Researcher: The target is plastocyanin from Pyrinomonas: MNFKLSLASLMLMVSMTAAAMPVQKAPRKKRRTLVANVAMTNFEFKPKELHVKAGTTVVWTDEEGTHQVTSDDGRSFSSPTLNPGQTFRHRFTKTGRYPYYCSFHGGKGGSGMSGVIIVER

The starting binder is a nanobody: QVQLQESGGGLVQPGGSLRLSCAASGDFIELITVGWYRQAPGHQRELVAVKITKRPPEYTESVKGRFTISRDNARKMVYLQMNSLKPEDTAVYYCNAVAKRRRGGVPVPDHYWGQGTQVTVSS

Predicted starting complex, target first:
Amino acid sequence: MNFKLSLASLMLMVSMTAAAMPVQKAPRKKRRTLVANVAMTNFEFKPKELHVKAGTTVVWTDEEGTHQVTSDDGRSFSSPTLNPGQTFRHRFTKTGRYPYYCSFHGGKGGSGMSGVIIVER
Amino acid sequence: QVQLQESGGGLVQPGGSLRLSCAASGDFIELITVGWYRQAPGHQRELVAVKITKRPPEYTESVKGRFTISRDNARKMVYLQMNSLKPEDTAVYYCNAVAKRRRGGVPVPDHYWGQGTQVTVSS
Repeated sequence: MNFKLSLASLMLMVSMTAAAMPVQKAPRKKRRTLVANVAMTNFEFKPKELHVKAGTTVVWTDEEGTHQVTSDDGRSFSSPTLNPGQTFRHRFTKTGRYPYYCSFHGGKGGSGMSGVIIVER
Repeated sequence: QVQLQESGGGLVQPGGSLRLSCAASGDFIELITVGWYRQAPGHQRELVAVKITKRPPEYTESVKGRFTISRDNARKMVYLQMNSLKPEDTAVYYCNAVAKRRRGGVPVPDHYWGQGTQVTVSS
């Protein structure tokens, strides 16, 4: 067995990892969860306009009042009723513009308590 | 179709009171949510007060304790009692409602706005 053996091993361990295996890129278990936040407070979505990359999960957090999140198209996303401390999550995978509103304090077309998620490449 | 018409605006001195009224008319089953918004020159329209059916009324922080939203369902009226008025309350006030309509077989909630009524608070 060669000196390359691990004997001085504690001191040479570092070098072993580099040479023989391609330090193949360790497969990064690359599960990066992209998360963006929208607060619901003072009868607003904050930010009102949010830009995210495709694959981002948007988290709406109710900080004050009773709210609900519904996409203008009525089918892309819709939350249950939310109370302070509760959240709603939706992952956006396709690029596009997703206007939405609170069914209690807003309406379609940017009326009242409303916002937009803009999903980019 | 639902129409909202505000009334009761005017000029008042600081510390004074006004009561705004909003008459709802048209073909609807019920008002699910009623509210008041205001817009001062150069500012965005902001929520003032809202009343969701079967829930406590909610107010923006600057009017808590001074303003009271109420409604009379039998008369299809929405009110905003404004007490202890301040110059910063000067704005056009808009009535807002979410109504369930009778049309289309299935009621669909939709938003409606009034034309606005001016409230001016100045010495």

What site are we considering?

Modeller: A surface made mostly of loops. It includes the target's Phe43, Thr66 and Thr70, and a stretch carrying Tyr101, Ser103, Phe104, His105 and several glycines. The structures and changes in binding are all predictions, not measurements. Numbering runs sequentially along each chain, without an antibody scheme. Each variant is compared with the reference, the best binder so far. Initially that is the starting nanobody, which has no reliable placement on the target.

Researcher: Is it true that p.Ile52Thr with p.Arg55Trp, both in CDR2, would leave binding unaffected?

Modeller: No, predicted binding drops. The binder exchanges a hydrophobic side chain for a small polar one, and a positive charge for a bulky ring. Neither design docks convincingly, so contacts cannot explain the decline.

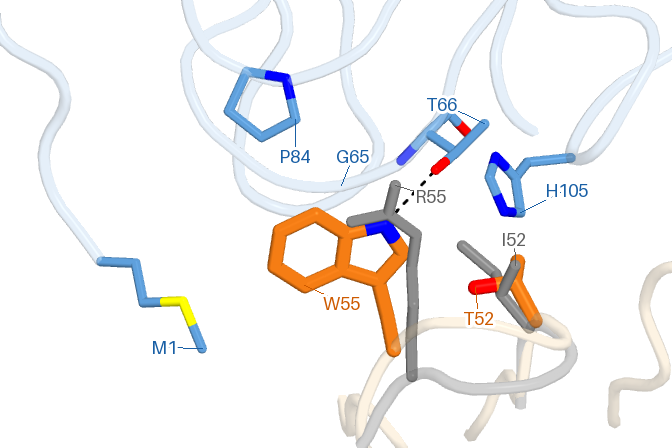
Binder p.Ile52Thr and p.Arg55Trp near target Thr66, Pro84 and His105, with the old binder overlaid on the new pose, old side chains gray, new ones orange and target residues blue. The close-ups each come from a single predicted structure, whose polar contacts are dashed; the text counts only contacts that most of the models share.

Researcher: Would a variant with p.Thr33Pro in CDR1 and p.Arg55Gly be preferred over the reference?

Modeller: No, the reference is predicted to bind better. Proline restricts the backbone and glycine loosens it, but with no dependable pose for either design, the cause stays open.

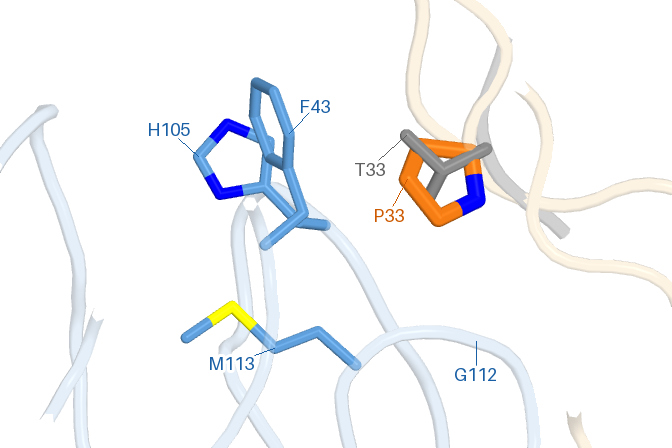
Binder p.Thr33Pro near target Phe43 and His105, with the old binder overlaid on the new pose.

Researcher: If we introduce p.Val98Leu in CDR3, should we expect the binder to improve?

Modeller: Yes, expect a large improvement. The nanobody now adopts a credible pose, with its Leu98 just brushing target Ser103. Leucine reaches one carbon farther than valine and may help seat the binder, though so light a contact hardly explains the size of the gain. This variant becomes the reference.

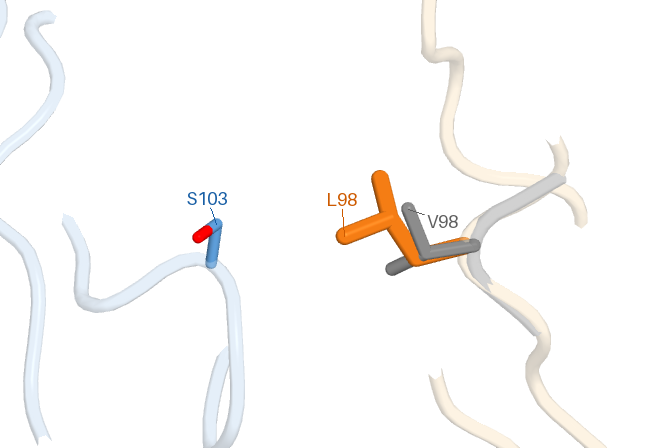
Binder p.Val98Leu beside target Ser103, with the old binder overlaid on the new pose.

Researcher: Would binding stay the same with p.Ile52Met and p.Arg55Tyr?

Modeller: No, it is predicted to fall. Methionine rests against target Phe104 as isoleucine does. However, binder Arg55 packs against target Thr66 and hydrogen-bonds to it, whereas tyrosine only grazes target Thr66 and Asn83. The lost bond is a plausible cause, although the two substitutions are not separated.

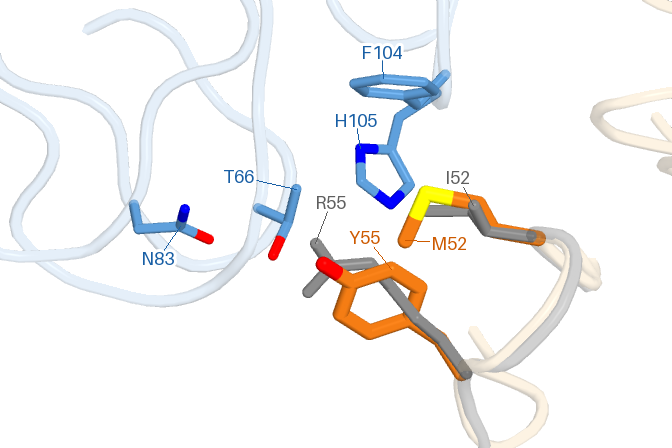
Binder p.Ile52Met and p.Arg55Tyr with target Thr66, Asn83, Phe104 and His105.

Researcher: Would p.Thr33Ala with p.Arg55Lys be favored for engaging the target?

Modeller: Yes, modelled binding is better. Lysine, long and positively charged like arginine, keeps the hydrogen bond and packing with target Thr66. Alanine makes lighter contact with target Phe104 than threonine does, perhaps giving the ring room. Neither can take the credit alone, and both are carried forward.

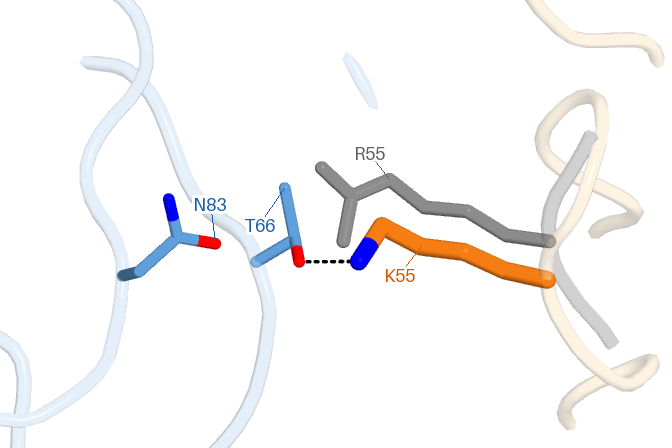
Binder p.Arg55Lys with target Thr66 and Asn83.

Researcher: Should we expect a gain from p.Glu58Ser in CDR2 together with p.Leu98Met and p.Val108Ile in CDR3?

Modeller: No, expect a steep decline. In the reference, binder Glu58 lies against target Phe43 and His105 and hydrogen-bonds to the histidine. Binder Leu98 now packs against target Ser103 and Phe104, while binder Val108 skims target Thr70 and Ser78. The variant has no trustworthy pose. Serine may be too short to replace glutamate, but any of the three could contribute.

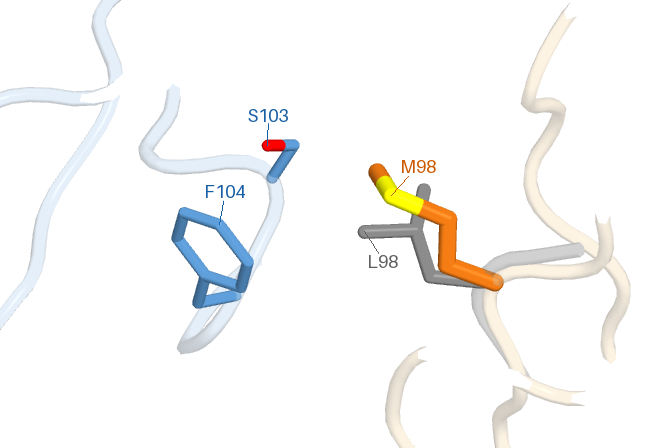
Binder p.Leu98Met near target Ser103 and Phe104, with the variant overlaid on the earlier pose.

Researcher: Is binding indifferent to p.Ile32Thr in CDR1 combined with p.Val108Thr and p.His111Trp in CDR3?

Modeller: No, predicted binding drops sharply. Binder Ile32 and Val108 make only glancing contacts in the reference, but binder His111 packs against target Ser103 and hydrogen-bonds to its backbone. The variant cannot be placed reliably. Tryptophan may be too large for that arrangement, though its effect is not isolated.

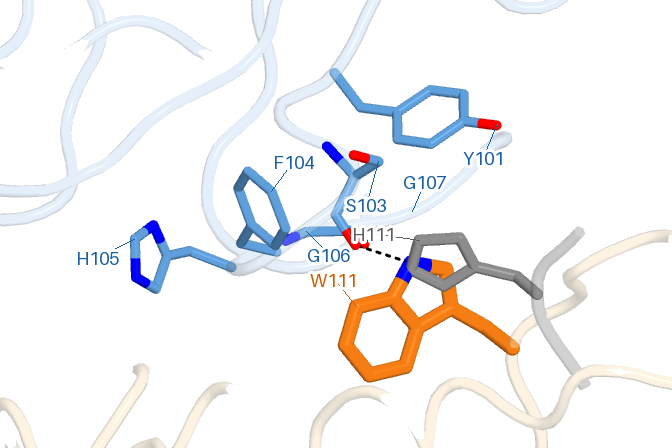
Binder p.His111Trp near target Tyr101, Ser103 and Phe104.

Researcher: Would a variant with p.Thr53Val and p.Lys54Gly in CDR2, plus p.Ala99Arg in CDR3, be preferred?

Modeller: Yes, it is predicted to bind better. None of these positions contacts the target consistently, before or after. Elsewhere, binder Pro109 gains packing against target Thr70 and Ser103, while binder Glu58 loses its packing against target His105. The benefit may be indirect, through loop shape. All three substitutions join the reference.

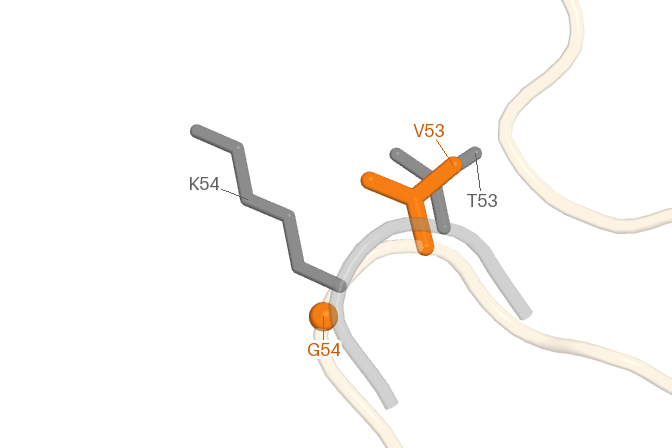
Binder p.Thr53Val and p.Lys54Gly, with no target residue close enough to draw.

Researcher: If we introduce the reversal p.Leu98Val, should the binder improve?

Modeller: No, expect a decline. Leucine reaches both Ser103 and Phe104 of the target, while valine reaches only Ser103. Other contacts rearrange: binder Ala33 moves against target Phe104, for instance, and binder Pro109 leaves target Thr70. Leucine is now favored over valine in two backgrounds, suggesting that its extra reach matters.

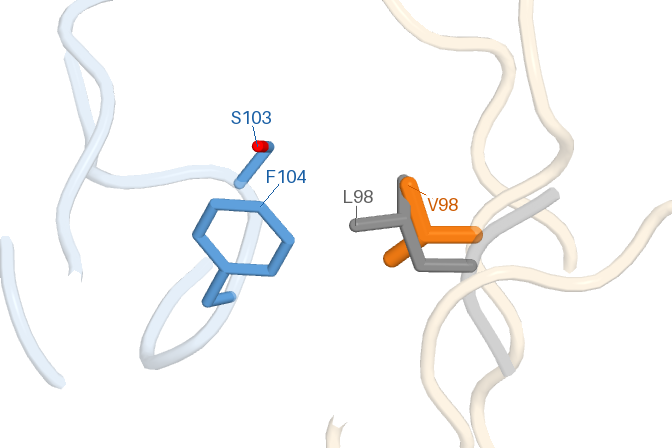
Binder p.Leu98Val with target Ser103 and Phe104.

Researcher: Is it true that p.Ala33Tyr would make no difference?

Modeller: No, computed binding falls greatly. Alanine only brushes target Phe104, and with tyrosine the binder has no convincing placement. An aromatic ring can stack against phenylalanine, but this position probably lacks the room.

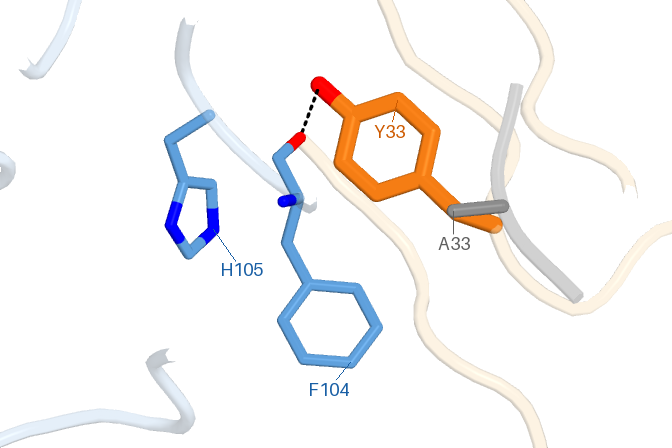
Binder p.Ala33Tyr near target Phe104 and His105.

Researcher: Would p.Ala33Met and p.His111Ser, with p.Val50His in CDR2, be preferred over the reference?

Modeller: No, the reference is expected to bind far better. Its Ala33 sits near target Phe104, its Val50 rests on target His105, and its His111 engages target Tyr101 and Ser103. The variant enlarges the first two, shortens the third and has no dependable pose. Crowding and lost contact are both possible.

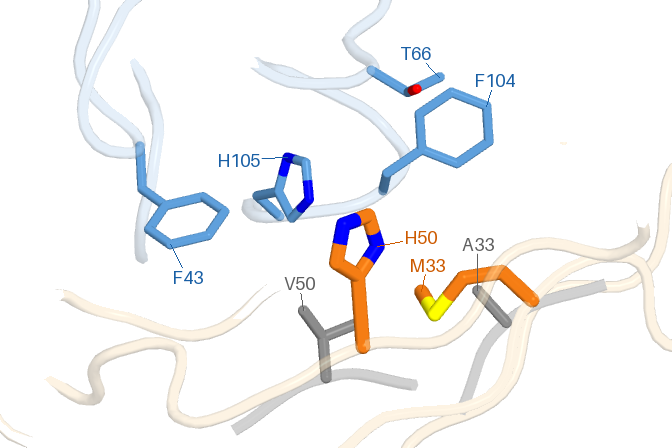
Binder p.Val50His and p.Ala33Met near target Phe43, Thr66, Phe104 and His105.

Researcher: Should we expect improvement from p.Val50Tyr with p.Ile52Leu?

Modeller: No, expect a large decline. Both positions keep their target partners, His105 for the first and Thr66 and Phe104 for the second, but the binder shifts. Its framework Tyr37 loses packing against target His105 and hydrogen bonds to the backbone of target His105 and Gly106. New bonds to target Asn42, Thr66 and Asn83 apparently do not compensate.

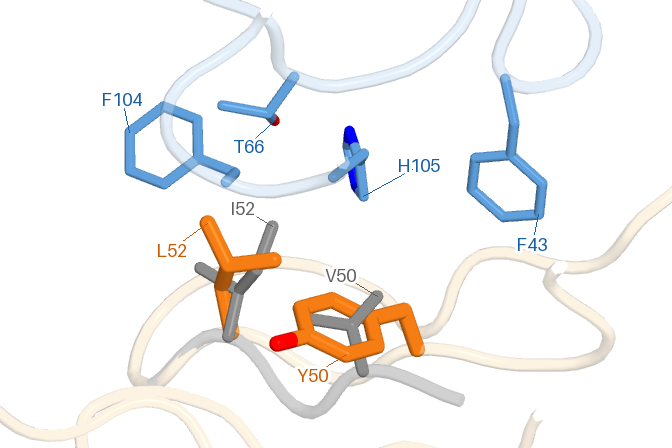
Binder p.Val50Tyr and p.Ile52Leu with target Phe43, Thr66, Phe104 and His105.

Researcher: Would p.His111Ile leave binding unaffected?

Modeller: No, predicted binding weakens. Isoleucine preserves the packing against target Tyr101 and Ser103, but its hydrocarbon side chain cannot make histidine's hydrogen bond to that serine's backbone. Binder Lys55 gains a bond to target Asn83 without rescuing the variant, so the histidine's polar contact seems valuable.

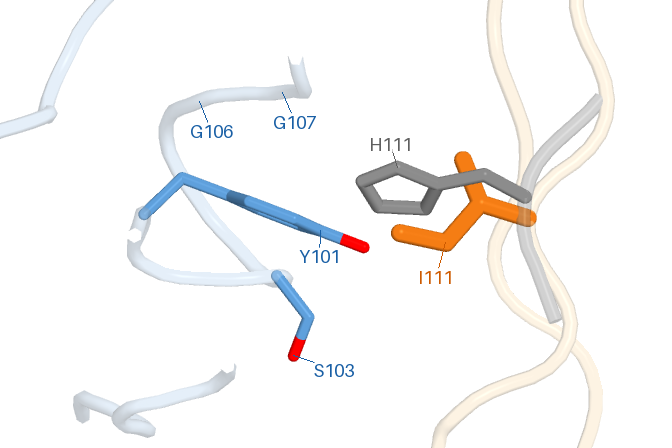
Binder p.His111Ile with target Tyr101, Ser103, Gly106 and Gly107.

Researcher: Would the p.Ile32Phe variant engage the target better than the reference?

Modeller: No, the predictions favor the reference. Either side chain packs against target Phe104, so the ring adds no new partner, and binder Val50 loses contact with target His105. The extra bulk may disturb the fit, but the contacts give no firm explanation.

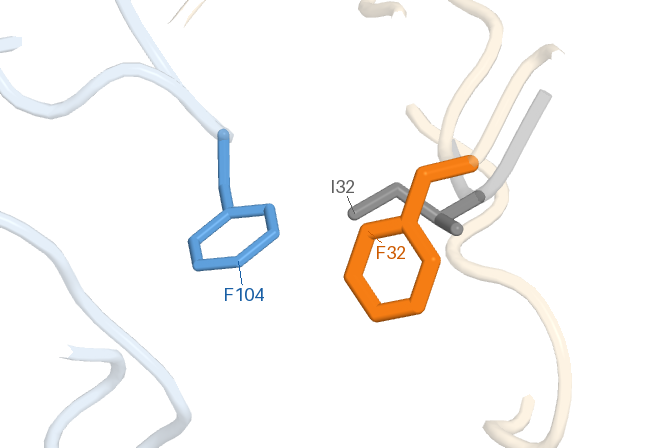
Binder p.Ile32Phe beside target Phe104.

Researcher: If we introduce p.Pro107Asp in CDR3, should we expect a better binder?

Modeller: No, expect no meaningful change. Proline and aspartate both merely graze target Ser78, which suggests a tolerant edge position. Binder Lys100 gains a hydrogen bond to target Thr81, while binder Val50 loses its packing against target His105. The reference keeps proline.

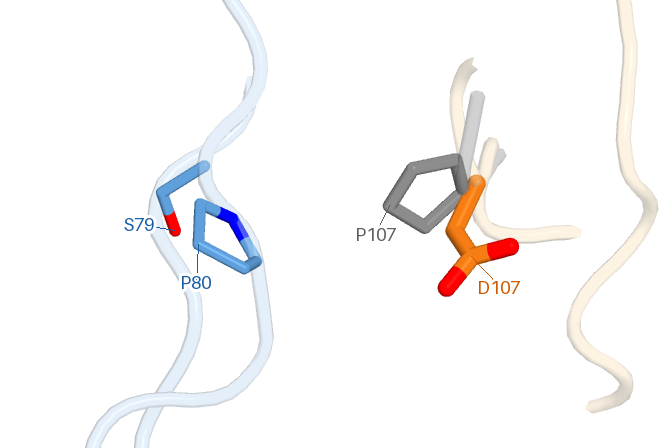
Binder p.Pro107Asp near target Ser79 and Pro80.

Researcher: Is it true that p.Glu58Gly with p.Leu98Val would leave binding as it is?

Modeller: No, modelled binding drops steeply. Glycine gives up glutamate's hydrogen bond to target His105 and most of its contact with target Phe43. Valine loses target Phe104 and scarcely reaches target Ser103. Since p.Leu98Val alone costs less against the same reference, removing the glutamate probably adds to the damage.

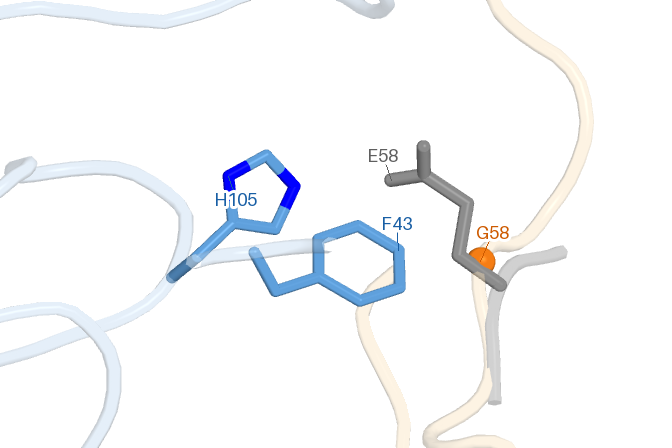
Binder p.Glu58Gly with target Phe43 and His105.

Researcher: Would the p.Val50Ile variant be preferred?

Modeller: No, the reference is predicted to bind much better. With just one more carbon, the side chain packs against target Phe104 instead of His105. Binder Tyr37 loses its hydrogen bond to the backbone of target His105, along with its packing against target His105 and Gly106. The earlier variant with tyrosine here also disrupts those contacts, suggesting little space for anything larger than valine.

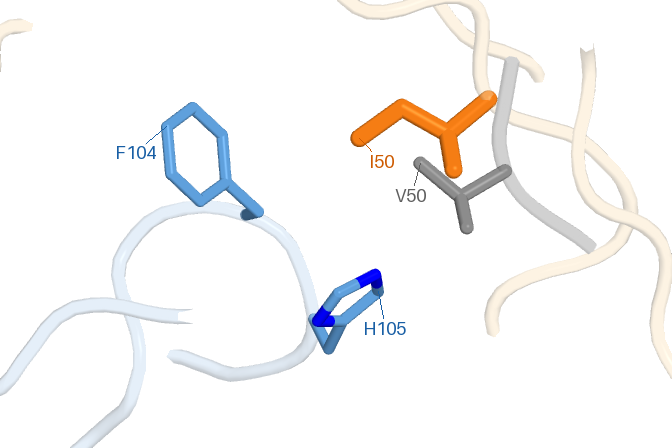
Binder p.Val50Ile with target Phe104 and His105.

Researcher: Should we expect p.Ala33Glu to improve the binder?

Modeller: No, expect a severe decline. Alanine's light touch on target Phe104 gives way to a complex with no reliable pose. Glutamate probably brings too much bulk, along with a charge that is costly to bury beside a hydrophobic ring.

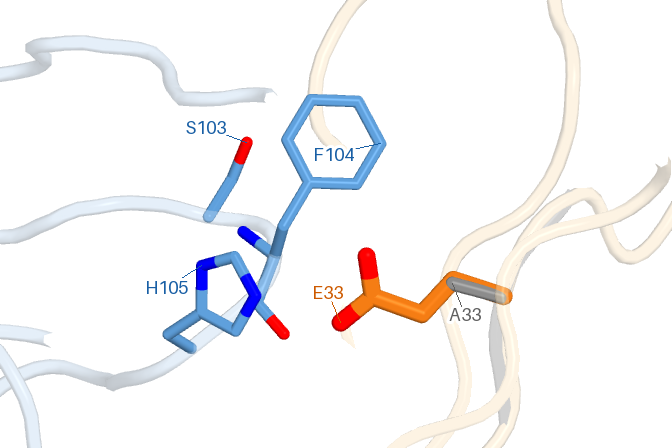
Binder p.Ala33Glu near target Ser103, Phe104 and His105, with the variant overlaid on the earlier pose.

Researcher: Which design is best overall?

Modeller: The one carrying p.Thr33Ala, p.Thr53Val, p.Lys54Gly, p.Arg55Lys, p.Val98Leu and p.Ala99Arg. It is predicted to bind far better than the start, with a confidently modelled interface. Its sequence is: QVQLQESGGGLVQPGGSLRLSCAASGDFIELIAVGWYRQAPGHQRELVAVKIVGKPPEYTESVKGRFTISRDNARKMVYLQMNSLKPEDTAVYYCNALRKRRRGGVPVPDHYWGQGTQVTVSS

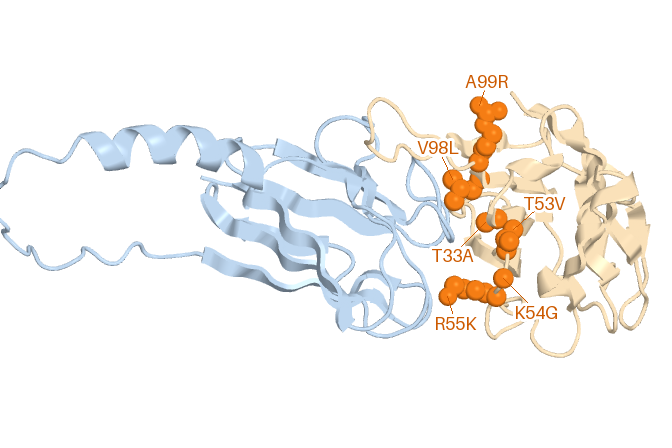
The final complex, with the target pale blue, the binder pale orange and side chains that differ from the start as orange spheres.

Researcher: What does this target want from a binder?

Modeller: The predictions favor closely sized aliphatic side chains around target Ser103, Phe104 and His105. On the binder, that means Leu98 for reach, a small Ala33, a compact Val50, and Ile32 and Ile52 against the phenylalanine. Binder Leu47 and Pro109 extend the packing to target Phe43 and Thr70, respectively.

They also favor hydrogen bonds around that patch: binder Tyr37 and His111 to the target's backbone, binder Glu58 to target His105, and a long donor such as binder Lys55 to target Thr66. Framework Arg45 adds a backbone bond to target Gly112, though no variant probes it.

They disfavor bulky or acidic residues at binder position 33, enlarging positions 32 or 50, shortening 98, and removing the polar groups at 58 or 111. Above all, new contacts elsewhere are not predicted to make up for displacing binder Tyr37 from the target's loop.